# Side-chain variants of a minibinder against human NEURL4

Target, from Neuralized-like protein 4 (NEURL4): TLEFLENHGKNILLSNGNRTATRVASYNQGIVVINQPLVPQLLVQVRIDFLNRQWTSSLVLGVITCAPERLNFPASACALKRAAWLLRGRGVFHNGLKICEKFGPNLDTCPEGTILGLRLDSSGGLHLHVNGVDQGVAVPDVPQPCHALVDLYGQCEQVTIVNP

Starting design, 98 residues: DEKERKIEEIIFRAFELSFEGELEEALELIVEAIRLAVENKDEQLLVWAIYIIANIAIKLGDPELLEKVLELAEEAYERTKGPDIKWLIEYLEKAKEE

In silico complex, binder last:
Amino acid sequence: TLEFLENHGKNILLSNGNRTATRVASYNQGIVVINQPLVPQLLVQVRIDFLNRQWTSSLVLGVITCAPERLNFPASACALKRAAWLLRGRGVFHNGLKICEKFGPNLDTCPEGTILGLRLDSSGGLHLHVNGVDQGVAVPDVPQPCHALVDLYGQCEQVTIVNP
Amino acid sequence: DEKERKIEEIIFRAFELSFEGELEEALELIVEAIRLAVENKDEQLLVWAIYIIANIAIKLGDPELLEKVLELAEEAYERTKGPDIKWLIEYLEKAKEE
Repeated sequence: TLEFLENHGKNILLSNGNRTATRVASYNQGIVVINQPLVPQLLVQVRIDFLNRQWTSSLVLGVITCAPERLNFPASACALKRAAWLLRGRGVFHNGLKICEKFGPNLDTCPEGTILGLRLDSSGGLHLHVNGVDQGVAVPDVPQPCHALVDLYGQCEQVTIVNP
Repeated sequence: DEKERKIEEIIFRAFELSFEGELEEALELIVEAIRLAVENKDEQLLVWAIYIIANIAIKLGDPELLEKVLELAEEAYERTKGPDIKWLIEYLEKAKEE
């Protein structure tokens, strides 16, 4: 069963059998990671449950390619120095380098109830799904194994794993 | 250590400024972070800083800066042979061809 990993950002409270993550303080320290690596048959889906529009930026979504169980998470996913492939706003980033200017919707404007999905294709391409609709390949060849990551940043205060 | 933490903070702040479109300020900070990482002989932080200045150089559309960034990356690669810096060099060389 998909769950958020017990190793997570300091401001996260896990609930609902570790399938719901809530940021309970501040605007950062909200990194969570899915407990199973991505495989081609797995579409990891999370729903945005609560947003606080007082903040200007919202969640970051992506993958890490290093082992997550013992990783010391920085305050923000975008401060991951290595092994990170991230979607923020409309941009796709690798270790802080923007590799795609526009991909998919602007994550900073996604409303509550949006279901965001991540999966690998058979070639190692990372796909974003939005409310069930495949947005295409965000990253063409992600090293494996990799784990899905959500940073409950800024606006985003709660997400839930909604895999069927 | 405290020096490492300070360098990390400067690099991240440069990233945030670059994301917000404040490219001149971001460049000033990342150049300082690179200088400090070299002085401190911190190759991991240097590689990350090179990623960030590469992003800034691309957004500025400054080919002279990008060439200097590539030279810096190649020097770091020769010292470490790390996969992260190798990936970046290949990415930047491909981007120049386009």

The target site combines a short helical patch (C78, A79), strand residues (W85, F93, H94, L97, I99) and neighboring loops. It is rich in positive charge, carried by K81, R82, R88 and K98. The binder faces it with helices 1, 3 and 5.

All structures and outcomes are computed rather than measured, with each effect drawn from comparing predicted interfaces. Every variant is built on the working design, the best so far, and judged against it.

## 1. F to W at position 12

The predicted binding call for this change is a loss. The binder's F12, on helix 1, rests against target S76, C78 and A79, and the larger tryptophan keeps those partners. Elsewhere, binder D84 gains contact with target R82 and N95, and binder W87 with target I99. These contacts do not explain the loss. The starting design stays in place.

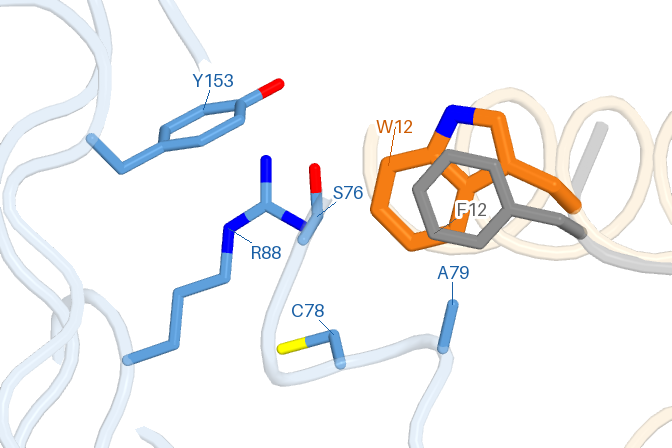
F to W at position 12 near target S76, C78 and A79, with the old side chain gray, the new one orange and target residues blue. Each close-up shows one of several predicted models, with close polar atoms joined by dashes; only those that persist from model to model count as bonds in the text.

## 2. F to Y at position 12

With tyrosine here, modelled affinity for the target improves. The ring still lies against target S76, C78 and A79, and the residue now also hydrogen-bonds to S76. The added hydroxyl probably suits this partly polar patch by supplying a bond while preserving the ring's fit. Y12 enters the working design.

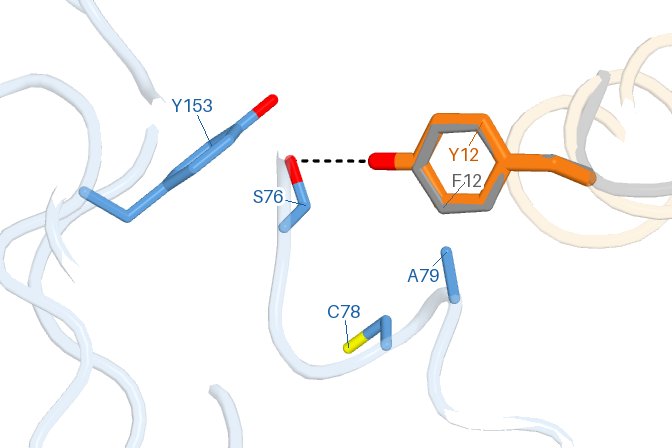
F to Y at position 12, with target S76, C78, A79 and Y153.

## 3. E to Q at position 16, F to L at position 19

Predicted binding stays about level with this pair of helix 1 changes. Binder E16 forms a salt bridge with target R88, whereas neutral Q16 has no lasting partner. Binder F19 touches target R88 and F93, and the smaller leucine reaches only F93. Why these losses cost so little is unclear from the contacts. Neither change is kept.

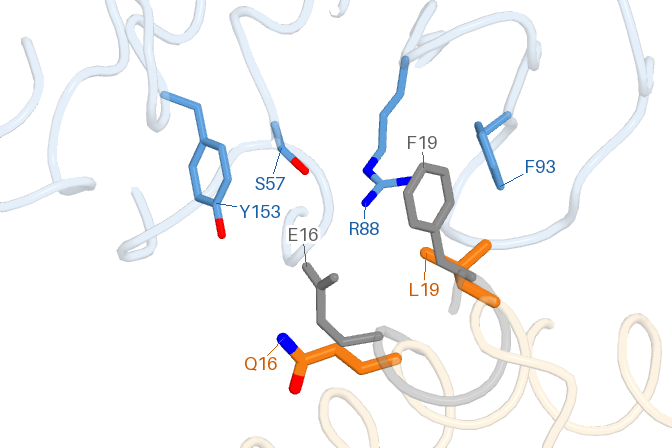
E to Q at position 16 and F to L at position 19, with target R88 and F93.

## 4. Y to H at position 12, Q to W at position 44

Relative to the working design, these changes greatly weaken the modelled association. Binder H12 retains the hydrogen bond to target S76 and the packing on A79, but no longer packs against S76 or C78. On helix 3, binder Q44 only grazes target K81 and R82, while W44 leans on R82.

Binder W48 also loses its hydrogen bond to the backbone of target N95, although binder W87 gains contact with target I99. Thinner packing and the lost bond may both contribute, and neither change can be blamed alone. Both are dropped.

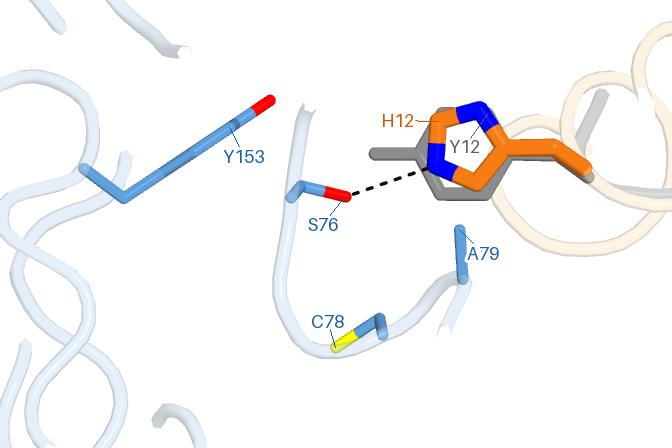
Y to H at position 12, with target S76, C78 and A79.

## 5. Y to L at positions 12 and 51, D to M at position 84

With these changes in place, the binder is expected to bind far worse. In the working design, binder Y12 bonds to target S76, binder Y51 covers target H94, N95 and L97, and binder D84 pairs with target R82. The replacements remove aromatic surface, hydroxyl groups and a negative charge together. The variant cannot be placed reliably on the target, so its new contacts are unknown, and it is set aside.

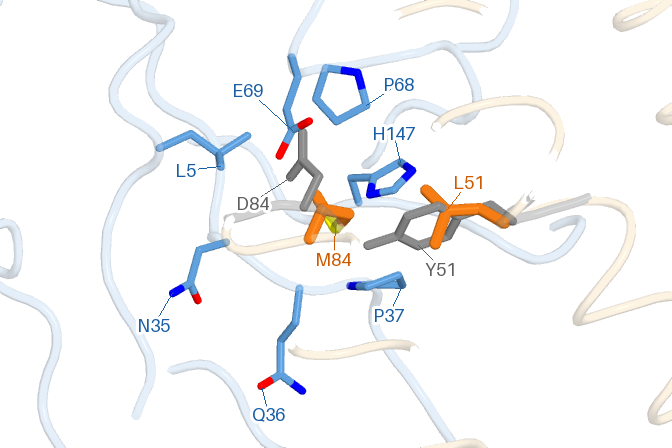
Y to L at position 51 and D to M at position 84, with the old binder overlaid on the new pose near target N35, Q36 and P68.

## 6. I to Q at position 58, K to R at position 59, D to E at position 84

The computed binding call for this set is a gain. Binder position 58 remains peripheral, brushing target L97 as isoleucine and both L97 and K98 as glutamine. Binder R59, like the lysine before it, holds a positive charge near target K98.

The clearest difference is on helix 5. Binder D84 forms a salt bridge with target R82, while E84 packs against R82 and hydrogen-bonds to target N95 and the backbone of A83. Glutamate's extra reach is a plausible source of the gain, though no variant isolates it. All three changes are carried forward.

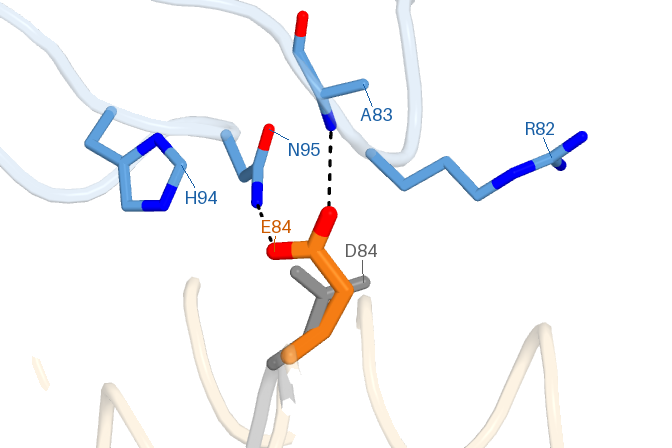
D to E at position 84, with target R82, A83, H94 and N95.

## 7. E to Q at position 16, W to D at position 48

Predicted affinity worsens sharply with this pair. Binder W48, on helix 3, lies against target A79 and K81 and hydrogen-bonds to the backbone of N95. Aspartate offers neither the broad ring nor its hydrogen-bond donor, and binder Q16 lacks the charge that pairs with target R88. No dependable arrangement of the complex emerges, and the working design is unchanged.

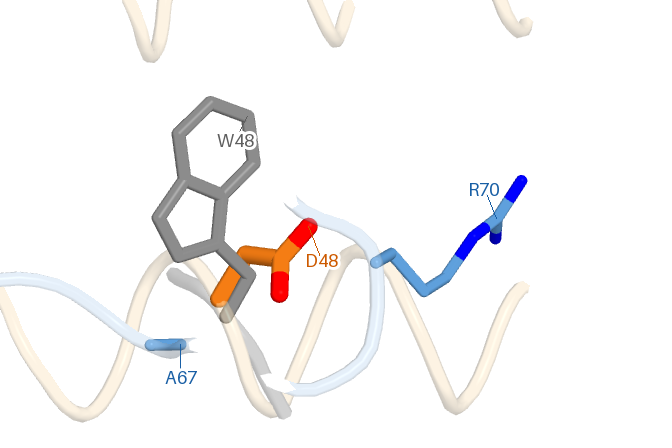
W to D at position 48, with the old binder overlaid on the new pose near target A67 and R70.

## 8. Q to W at position 44, W to E at position 48

Modelled binding falls steeply with these changes. Beforehand, binder Q44 and W48 both rest on target K81, with W48 also engaging A79 and N95. Afterwards, the binder's placement is too uncertain to assign contacts. A tryptophan one helical turn away apparently cannot stand in for W48, and neither change is retained.

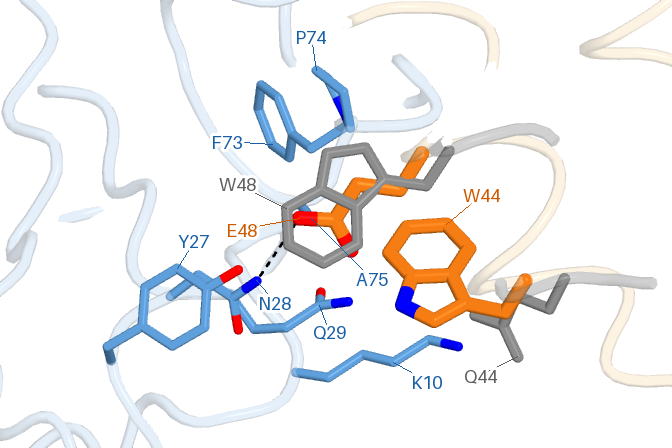
Q to W at position 44 and W to E at position 48, with the old binder overlaid on the new pose near target Y27, N28 and F73.

## 9. Y to W at position 12, E to D at position 84

Compared with the working design, this pair greatly weakens the predicted association. It replaces the binder tyrosine that bonds to target S76 and shortens the glutamate that reaches target A83 and N95. The resulting pose is unreliable. The direction agrees with variants 1, 2 and 6, but each change's share is unresolved. Y12 and E84 remain.

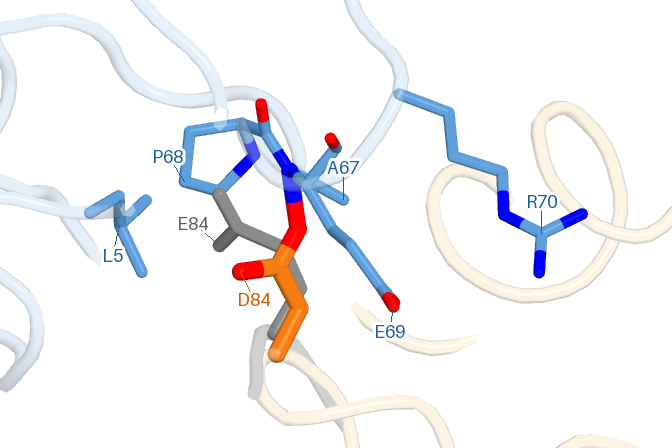
E to D at position 84, with the old binder overlaid on the new pose near target P68, E69 and R70.

## 10. F to Y at position 19, Q to E at position 44

With both changes in place, the binder is predicted to bind better. Binder Y19 covers target R88 and F93 just as phenylalanine does. Binder E44 preserves glutamine's contact with target K81 and adds a salt bridge to R82. An acid beside this basic loop is a reasonable explanation, although the tyrosine may contribute too. Both join the working design.

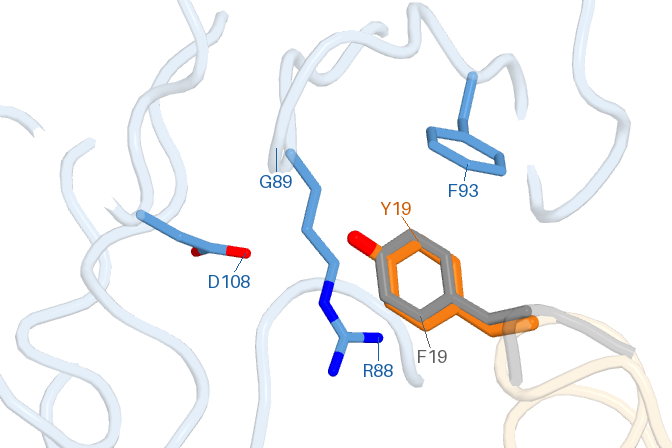
F to Y at position 19, with target R88, G89, F93 and D108.

## 11. W to S at position 48, N to E at position 55

The modelled binding call here is a large loss. Serine is too small to reproduce binder W48's packing on target A79 and K81. Binder N55 touches target L97 and hydrogen-bonds to the backbone of K98, a role that a longer side chain without an amide may fill poorly. The variant has no trustworthy pose in which to check either idea, and it is dropped.

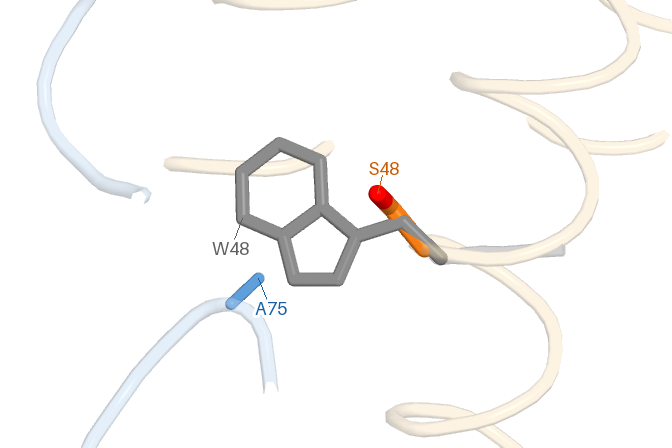
W to S at position 48, with the old binder overlaid on the new pose near target A75.

## 12. E to Q at positions 16 and 44

Computed affinity becomes far worse with these changes. Binder E16 and E44 form salt bridges with target R88 and R82, respectively, and glutamine keeps their approximate shape while removing the charge. The new placement is uncertain, but the result suggests that negative charge matters at this basic site. Since Q16 is tolerated alongside L19 in variant 3, the cost may depend on losing both acids. Both glutamates stay.

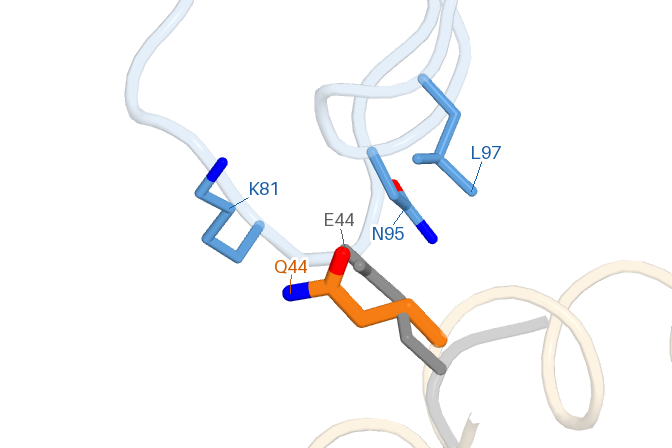
E to Q at position 44, with the old binder overlaid on the new pose near target K81, N95 and L97.

## 13. F to W at position 15

Predicted binding drops a long way with this single change. Binder F15 sits among target C78, F93 and G96, whereas the tryptophan variant finds no convincing position on the target. The space probably accommodates a phenyl ring but not the bulkier indole. F15 is retained.

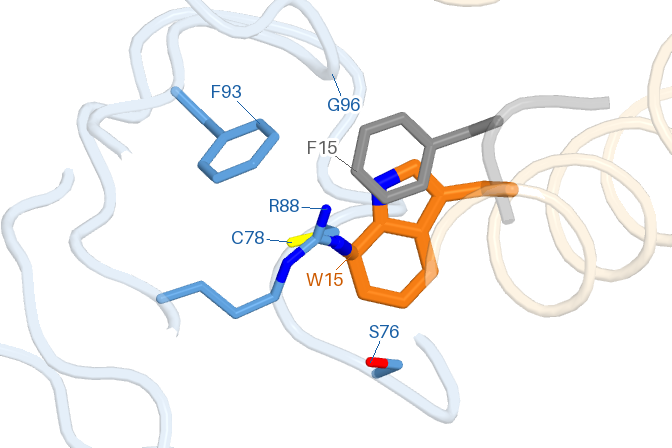
F to W at position 15, with target C78, F93 and G96.

## 14. W to D at position 48

Relative to the working design, this change severely weakens the computed association. The tryptophan that engages target A79, K81 and the N95 backbone is gone, and no reliable pose remains. Replacing binder W48 is thus enough by itself for a large predicted loss, consistent with variants 7, 8 and 11. Even beside target K81, an acid seems a poor substitute for the ring. W48 stays.

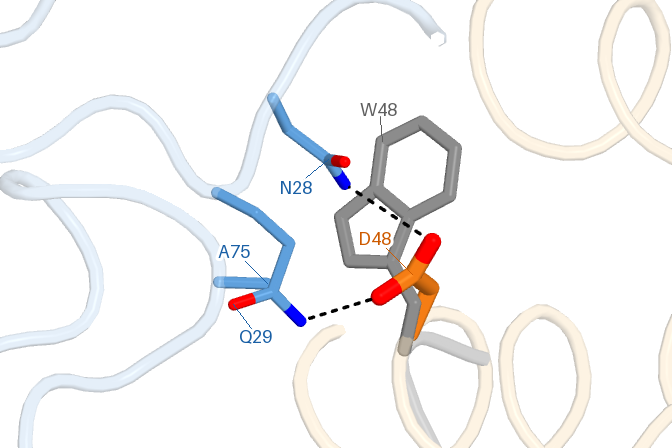
W to D at position 48, with the old binder overlaid on the new pose near target N28, Q29 and A75.

## The final design

The best design overall is variant 10, which is predicted to bind far better than the start. It carries Y12, Y19, E44, Q58, R59 and E84, and its interface is modelled with confidence.

Final sequence: DEKERKIEEIIYRAFELSYEGELEEALELIVEAIRLAVENKDEELLVWAIYIIANIAQRLGDPELLEKVLELAEEAYERTKGPEIKWLIEYLEKAKEE

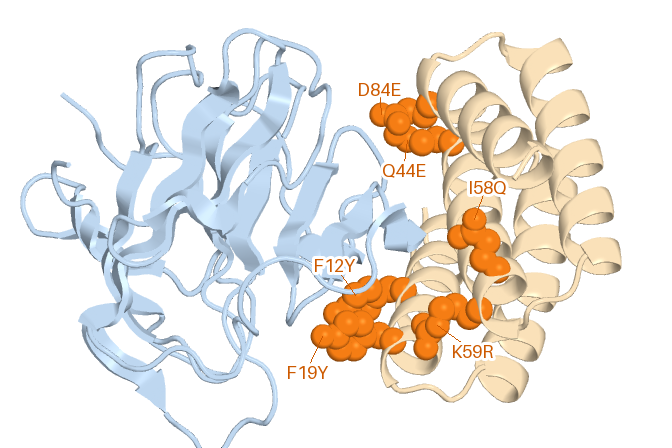
The whole final complex, with the target pale blue, the binder pale orange and side chains that differ from the start as orange spheres.

## What the target wants from a binder

The predictions favor aromatic side chains of specific size on binder helices 1 and 3. Single changes support tyrosine at position 12, which both packs and bonds to target S76, phenylalanine at 15, and tryptophan at 48. Binder Y19, Y51, W87 and Y91 extend the packing across the target's strands, and N55 bonds to its backbone, though none is tested alone.

Around these rings, the predictions favor acidic residues. Binder E8, E16 and E44 pair with target K81, R88 and R82, respectively, while binder E84 reaches target A83 and N95. This evidence is less direct, since E8 is never varied and the others change only in combination.

The predictions argue against tryptophan at binder position 12 or 15, small or acidic residues at 48, and neutralizing 16 and 44 together. Histidine and leucine at 12 also appear unfavorable, though each is seen only alongside other changes.